Nanobody design against a predicted ester cyclase from Actinomycetes

A phenylalanine in one of the target's loops was the most distinctive residue of this site, offering a binder both an aromatic ring and a backbone to hydrogen-bond with. The target was a predicted ester cyclase from Actinomycetes, and the binder was a nanobody. All structures here were modeled, and every effect on binding is a prediction drawn from them rather than a measurement.

Target sequence: MSNKTVARRILDEGFSQGNADVLDEVMSEDFVNHNAPPGMDTSREGVKSVILIERQGFPDLKVNIINEFEDGEYVIQHVELTGTHKGVVFGAEPTGRTISWNEIHIARVRDGRVSDHWACNDLHVLMMQLGKMAPPDTSAFRRAPAAS

Starting nanobody, numbered sequentially along the chain: EVQLVESGGGVVQPGRSLRLSCAASGFDIKYLSMHWVRQAPGKGLEWIGNIQVLDKKNYNPSLKSLVTISRDDSTNTLYLQMNSLRAEDTAIYYCARLAFYGVPPEYWLKGFDYWGKGTLVTVSS

The predicted pose of the binder on its target:
């Protein structure tokens, strides 16, 4: 089983299908999520929590791989997530909107299991679609010219 | 409509135990971080603890031996068990919802989007 295939099971079975228990098969017992959401567990259990939260918010959540790369032990997955907003998530009451956003995930695979994970999420785009964020207001950093 | 309603407060003697309830409606508490916070007379807000998805719990270290947070998913109700109550535990007790799991712990008190009205606990002889 290739490193790509192992890493894909997290996205496909876990997130797209809602089988959080797959993480016990595909992640090592000492797995570390280096970009765990603040205040959440960095272990496999923390990732299970994210799956449960996001699928409650988006019951039809689907992760589509745009690009995928492998270099040694590392798999890089550039993905698009789509879903219909039907539960409270990301600070937003359900809007009923279908939304999409991108994420980059890096998985380190050792002995056929993911041992480490990093991620960057396009949270600004996600939050704007949920109605929870406006374009950045930079007026606080700009002062009116001093009165002459 | 999201609502949080605390109950179970009242006057209680020092050394006794008390269980507070927070009835939630408009959302499923199972999938959120639910928190207890208190405010003693003339004091600021004090975070007590939370319960997260998959029952992960965190407590204020100064209160950890005195309190237990739990929930009943079937009734959508959050609980705070307080033991060995002292006069300094007199406060209004609030439940609060954190709907964004990316909020750092040092910002939780500012990140709650819904609060209950509170229930008063008075510990007095």
């Amino acid at each position: 089983m290739s490193n790509k295939t192992v890493a894909r099971r997290i996205l496909d079975e876990g997130f797209s299908q809602g089988n959080a228990d797959v993480l016990d098969e595909v992640m090592s017992e000492d797995f570390v999520n280096h970009n765990a959401p603040p205040g959440m567990d960095t272990s496999r259990e923390g990732v299970k929590s994210v799956i449960l939260i996001e699928r409650q918010g988006f019951p039809d959540l689907k992760v589509n791989i745009i690009n995928e790369f492998e270099d040694g032990e590392y798999v890089i997955q550039h993905v698009e997530l789509t879903g219909t907003h039907k539960g409270v998530v990301f600070g937003a009451e359900p809007t009923g909107r279908t939304i999409s956003w991108n994420e980059i995930h890096i998985a380190r695979v050792r002995d056929g299991r993911v041992s480490d994970h990093w991620a960057c999420n396009d949270l600004h785009v996600l939050m704007m679609q949920l109605g929870k964020m406006a374009p950045p207001d930079t007026s606080a950093f700009r002062r009116a010219p001093a009165a002459s | 409509e999201v609502q949080l309603v605390e109950s179970g407060g009242g006057v209680v003697q020092p050394g006794r135990s008390l269980r507070l309830s927070c009835a939630a409606s408009g959302f499923d508490i199972k999938y959120l971080s639910m928190h207890w916070v208190r405010q003693a007379p003339g004091k600021g807000l004090e975070w007590i603890g939370n319960i997260q998805v998959l029952d992960k719990k965190n407590y204020n270290p100064s209160l950890k031996s005195l309190v237990t947070i739990s929930r009943d998913d079937s009734t959508n109700t959050l609980y705070l068990q307080m033991n060995s109550l002292r006069a300094e535990d007199t406060a209004i007790y609030y439940c609060a919802r954190l709907a964004f799991y990316g909020v750092p712990p040092e910002y939780w008190l500012k990140g709650f989007d819904y609060w209950g009205k509170g229930t008063l606990v008075t510990v007095s002889s």

In the starting model, the binder's CDR3 met that phenylalanine, F90, through the backbone of A99 and the rings of F100 and Y101. Farther along, binder P104 and P105 rested against the target loop around P38, while Y31 of CDR1 and V53 and L54 of CDR2 lined the target helix around L52. Each variant was made from the current lead, the best design up to that point.

Benchmarked against the starting design, the Y101→F/P105→K variant ranked lower for predicted binding. Binder Y101 had sat among target P37, M40, V50, I53 and F90 and hydrogen-bonded to E54, while P105 had lain against target P38 and G39. The variant could not be placed reliably on the target. Losing either the tyrosine hydroxyl or the rigid proline could have been responsible, and neither change was kept.

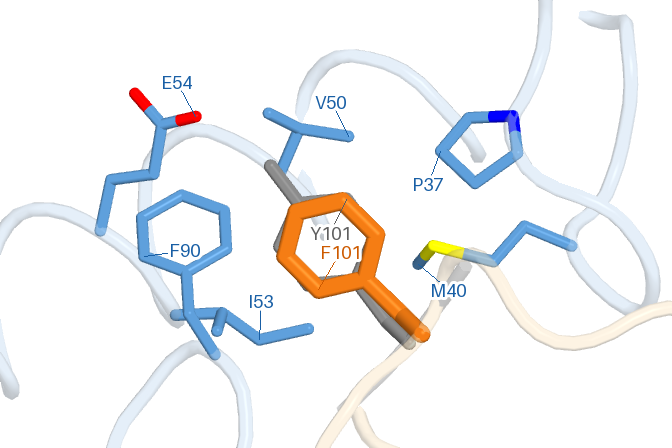
Y101→F, with the old side chain in gray, the new one in orange, and target P37, M40, V50, I53, E54 and F90 in blue. Only one of the repeated predictions is pictured each time, with dashes for its possible hydrogen bonds; the discussion ignores those that don't recur across predictions.

With G111→A/F112→L, the prediction was that the binder might well hold the target more avidly. Neither position, both late in CDR3, made a lasting contact with the target before or after, so contacts did not explain the gain. An effect on the loop's own shape was possible. The pair was carried forward in the new lead.

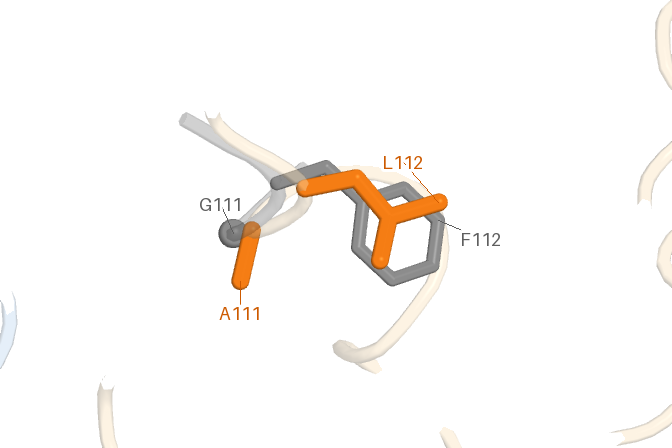
G111→A/F112→L, with no target residue near enough to be drawn.

Introducing L54→F gave much looser predicted binding. In the current lead, this CDR2 leucine lay along K48, S49 and L52 of the target helix, whereas the variant found no dependable binding position. A broad, rigid ring probably fitted that surface less well than the smaller aliphatic side chain, and leucine stayed.

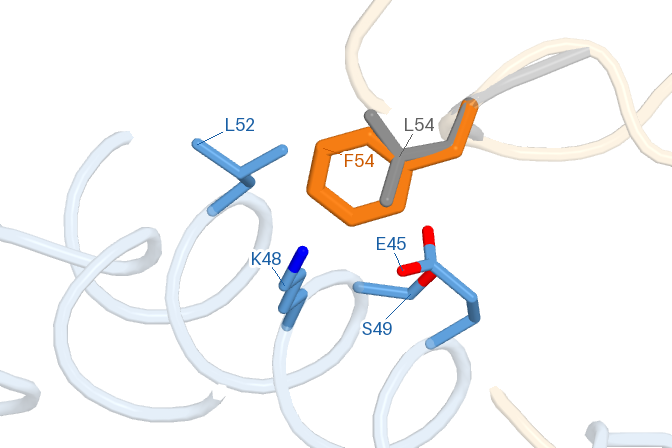
L54→F, laid onto the earlier design's pose, beside target E45, K48, S49 and L52.

Relative to the current lead, F100→D seemed to favor complex formation in the models. The binder's phenylalanine had touched target F90 and M127, and the aspartate kept only the contact with F90. Elsewhere, binder K56 lost its salt bridge to target D41. These losses did not explain the improvement, although a small polar residue may have suited the local shape of CDR3. D100 became part of the lead.

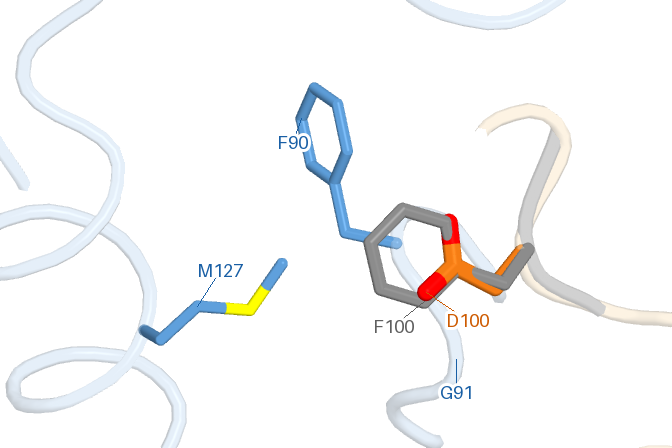
F100→D with target F90, G91 and M127.

The short version for F27→M was a prediction of worse binding. This CDR1 phenylalanine had only grazed target V88, and methionine made no lasting contact. Binder K56 regained its salt bridge with target D41, and binder D113 no longer sat near the like charge of target E93, yet neither apparent benefit was enough. The ring may have supported CDR1 from within, and it was retained.

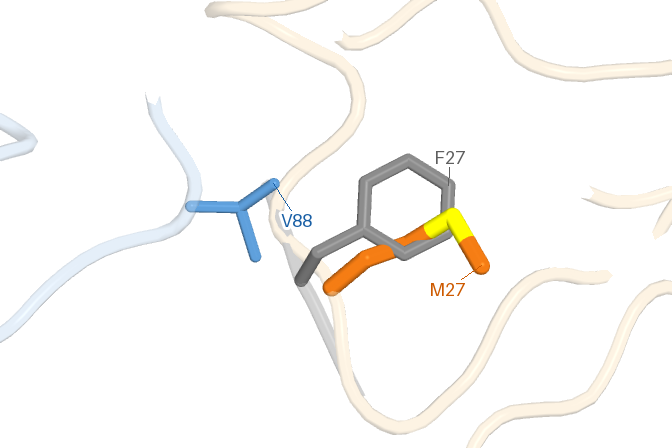
F27→M with target V88.

Benchmarked against the current lead, the W108→H variant ranked far lower for predicted binding. The CDR3 tryptophan had merely brushed target G39, and histidine had no consistent contact. So small a loss at the interface hardly accounted for so large a drop, which suggested that the bulky indole helped hold the loop in shape. The change was dropped.

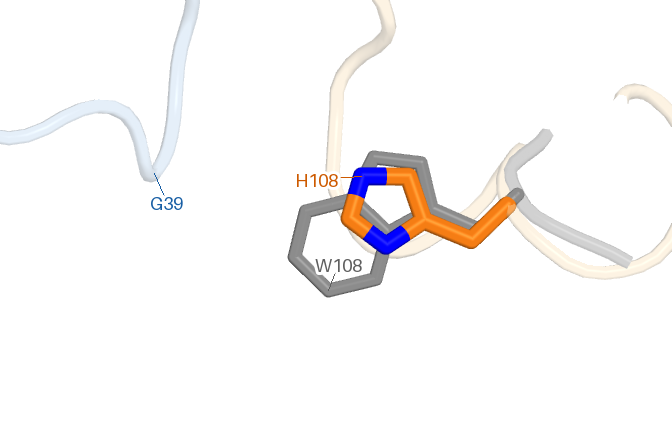
W108→H with target G39.

With Q52→D/D100→N/Y107→D, the binder was expected to hold the target far less avidly. Binder Q52 had hydrogen-bonded to the backbone of target G39, D100 had leaned on target F90, and Y107 had had no regular partner. The variant yielded no trustworthy complex and was set aside. Aspartate cannot donate a hydrogen bond as glutamine does, but that possible cost could not be separated from the other changes.

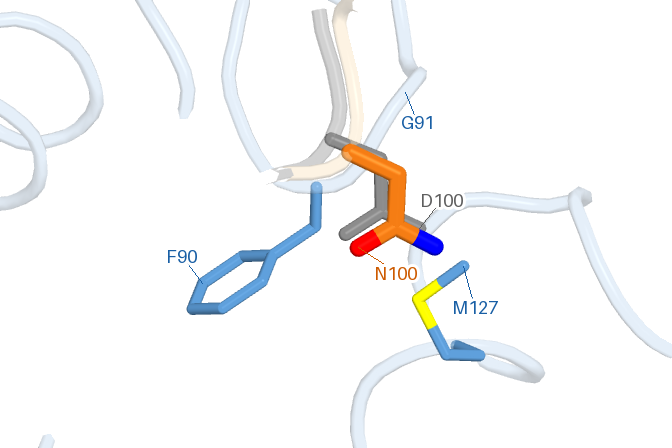
D100→N with target F90, G91 and M127.

Introducing K56→H/D100→Q led to much looser modeled binding. In the current lead, K56 of CDR2 only skimmed target D41, while D100 rested on target F90. The variant's placement was too uncertain for new contacts to be read. It gave up both a positive charge near an acidic target residue and the short acid in CDR3, and either could have mattered. The lead was unchanged.

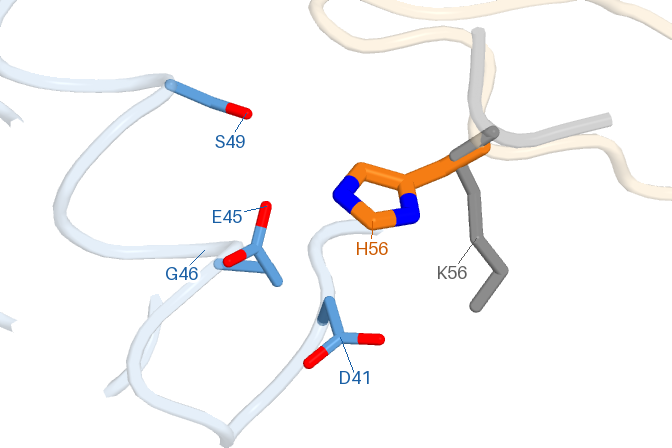
K56→H with target D41, E45, G46 and S49.

Relative to the current lead, Y31→F/Y101→L seemed to strongly disfavor the predicted complex. Binder position 31 kept target Q56 but lost L52. Leucine at 101 reached only target I53, giving up the rest of the tyrosine's hydrophobic pocket and the hydrogen bond to E54. Binder Q52 also lost its bond to target G39, and D100 its contact with F90. An underfilled pocket was a plausible cause, though the changes were not separated, and both were discarded.

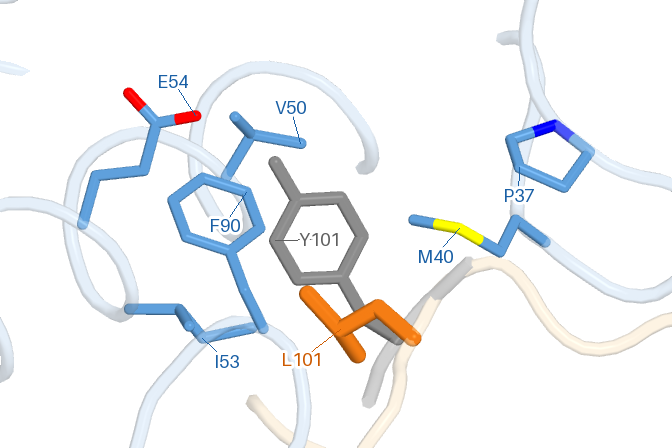
Y101→L with target P37, M40, V50, I53, E54 and F90.

For L54→Q, the prediction in short was much worse binding. The binder's leucine had covered target K48, S49 and L52, and with glutamine no convincing arrangement emerged. A polar amide was probably a poor partner for L52 and the hydrocarbon stem of K48. Together with the phenylalanine result, this suggested that both shape and hydrophobicity mattered at position 54, which remained leucine.

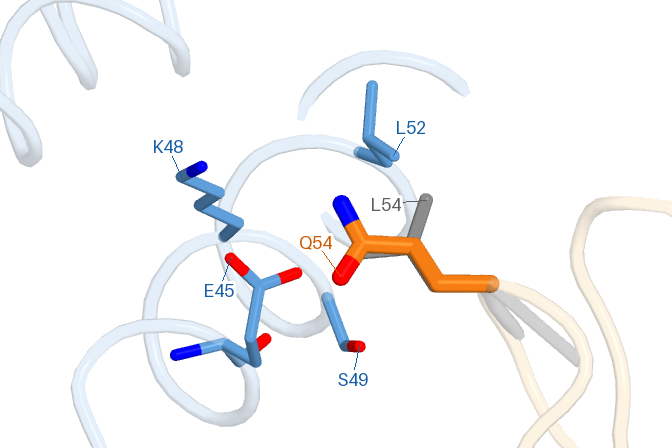
L54→Q, laid onto the earlier design's pose, beside target E45, K48, S49 and L52.

Set against the current lead, the L54→I/P105→A variant ranked far lower for computed binding. Isoleucine preserved the contacts with target K48, S49 and L52, but alanine lost the proline's hold on target P38 and G39. The salt bridge from binder K56 to target D41 returned without rescuing the design. The contacts pointed toward the loss of proline, which also stiffens a loop, but did not prove it responsible. Neither change was kept.

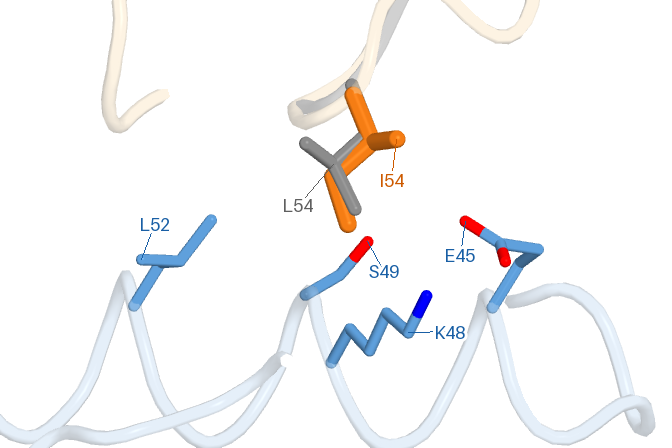
L54→I with target E45, K48, S49 and L52.

With L54→I/G102→T, the models suggested that the binder might well hold the target about as before. Isoleucine this time met target E45 and S49, leaving K48 and L52. In CDR3, G102 had made glancing contact with target P37 and P38, whereas threonine reached F90. Both changes may have been harmless, or a gain may have offset a loss. The current lead stayed in place.

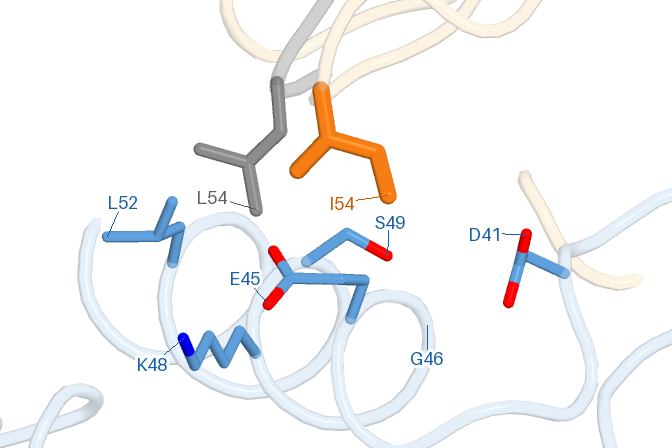
L54→I with target D41, E45, G46, K48, S49 and L52.

Introducing Q52→F/G102→F/Y107→D gave tighter predicted binding. Binder position 52 traded its hydrogen bond to target G39 for nonpolar contact with M40 and I53. At 102, where there had been no side chain, the new ring reached target P37, F90, L123 and M127. Position 107 still had no stable contact, and binder Y101 lost touch with target V50. Covering more hydrophobic surface was a reasonable explanation, although no single change could be credited. All three entered the lead.

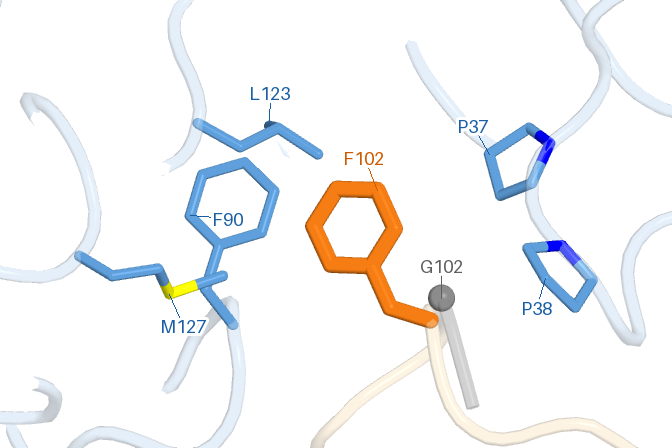
G102→F with target P37, P38, F90, L123 and M127.

Relative to this new lead, A99→L/V103→I appeared to strongly disfavor complex formation in the models. Binder A99 had formed backbone hydrogen bonds with target F90 and G91, and leucine instead pressed against V88 and G91. Binder D100 shifted from target F90 to G91, and Y101 lost both F90 and its bond to E54. Position 103 just brushed target P38 and G39 in either form. The larger residue at 99 may have pushed the paired backbones apart, and the variant was dropped.

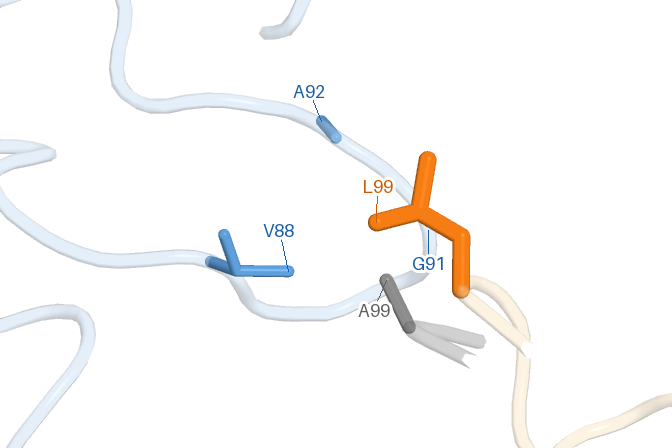
A99→L with target V88, G91 and A92.

The short version for Y31→F/D100→F was that binding was expected to worsen. Binder position 31 kept target L52 and Q56. The restored phenylalanine at 100 touched target F90 and M127, while binder F102 lost M127, as though the rings competed for that surface. This agreed with the earlier preference for aspartate, though the missing hydroxyl at 31 could also have contributed. Y31 and D100 stayed.

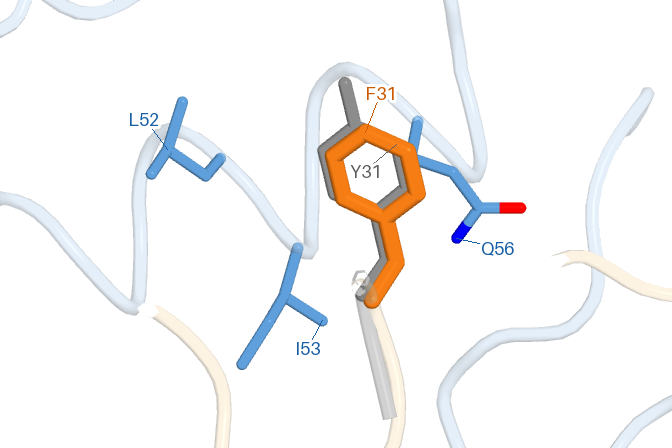
Y31→F with target L52, I53 and Q56.

Benchmarked against the current lead, the V53→Y/W108→H variant ranked far lower for predicted binding. Tyrosine at 53 kept target S49 and L52 but lost I53, and neighboring binder L54 came away from K48 and L52, which suggested crowding against the helix. Histidine again lost the faint contact with target G39. Because W108→H alone had been very costly in an earlier lead, the tyrosine's share was unclear. Neither was adopted.

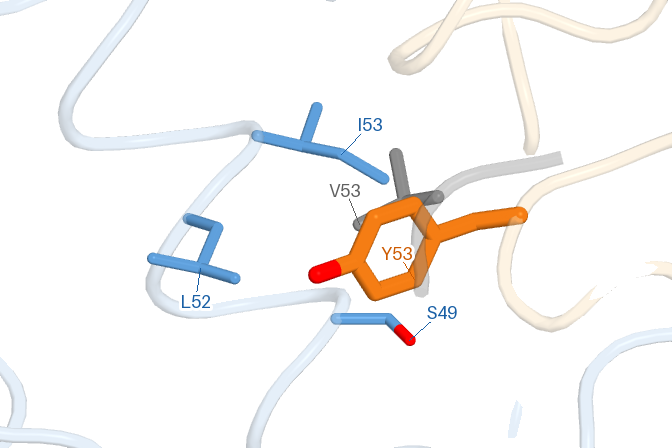
V53→Y with target S49, L52 and I53.

With Y31→F/D100→G/W108→Y, the binder was predicted to hold the target much less avidly. Binder position 31 still met target L52 and Q56, but glycine at 100 only grazed F90 and G91, and tyrosine at 108 lost the light touch on G39. A more flexible backbone and a smaller aromatic ring may together have loosened CDR3. The current lead was retained.

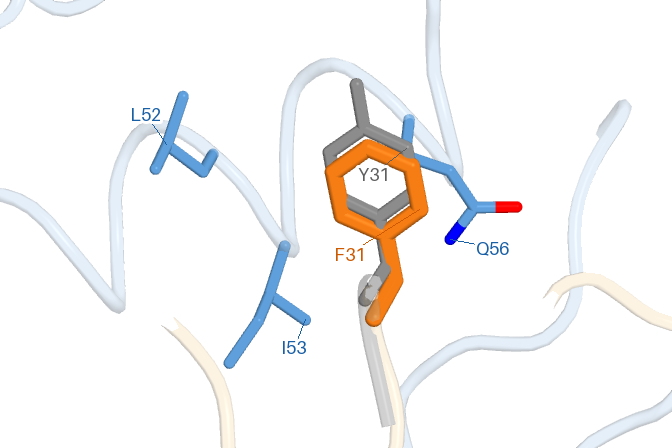
Y31→F beside target L52, I53 and Q56.

Introducing Y101→E produced looser computed binding. The glutamate kept target M40 and F90 and gained a hydrogen bond to the F90 backbone, but lost P37, I53 and the bond to E54. Binder D100 also slid from target F90 to G91. A negative charge probably suited this largely nonpolar pocket poorly, especially with the target's E54 nearby, and tyrosine remained.

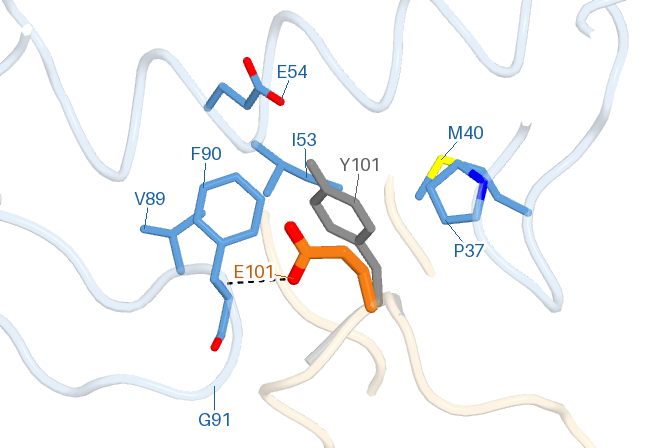
Y101→E with target P37, M40, I53, E54, V89, F90 and G91.

The best design overall was the lead that carried Q52→F/F100→D/G102→F/Y107→D/G111→A/F112→L. It ranked far above the starting nanobody for predicted binding, and its interface was modeled with moderate confidence.

Final sequence: EVQLVESGGGVVQPGRSLRLSCAASGFDIKYLSMHWVRQAPGKGLEWIGNIFVLDKKNYNPSLKSLVTISRDDSTNTLYLQMNSLRAEDTAIYYCARLADYFVPPEDWLKALDYWGKGTLVTVSS

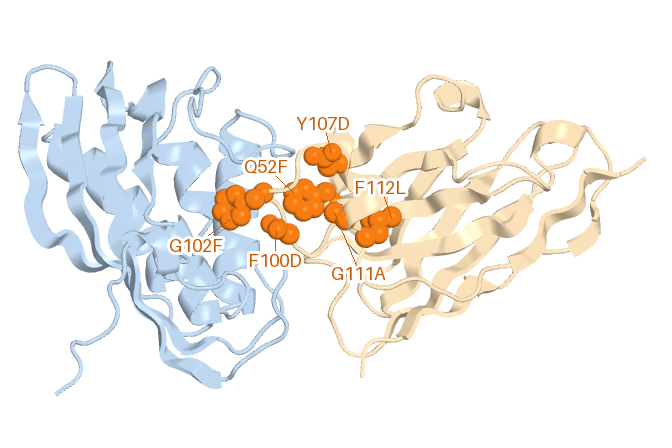
The whole final complex, with the target in pale blue, the binder in pale orange, and side chains that differ from the start as orange spheres.

Taken together, the predictions favored a binder that covered the hydrophobic surface around target F90, M40 and I53 while keeping its backbone paired with F90 and G91. In CDR3, that meant a small alanine at 99, aspartate rather than phenylalanine at 100, and tyrosine at 101 to fill the pocket and bond to target E54. Phenylalanines at binder 52 and 102 extended the coverage, though they were tested only together and alongside D107. Along the target helix, the favored design used Y31 and the aliphatic V53 and L54, while its prolines at 104 and 105 lay against target P38 and G39.

The predictions also favored binder F27, W108 and the A111/L112 pair, despite their having little or no contact with the target. They argued against an aromatic or polar residue at 54 and an acid at 101 and, less cleanly because other changes came along, against added bulk at 53 or 99 and the loss of P105. Restoring the salt bridge to target D41 never came with better predicted binding, so hydrophobic fit and a well-supported CDR3 appeared to matter more than that charge pair.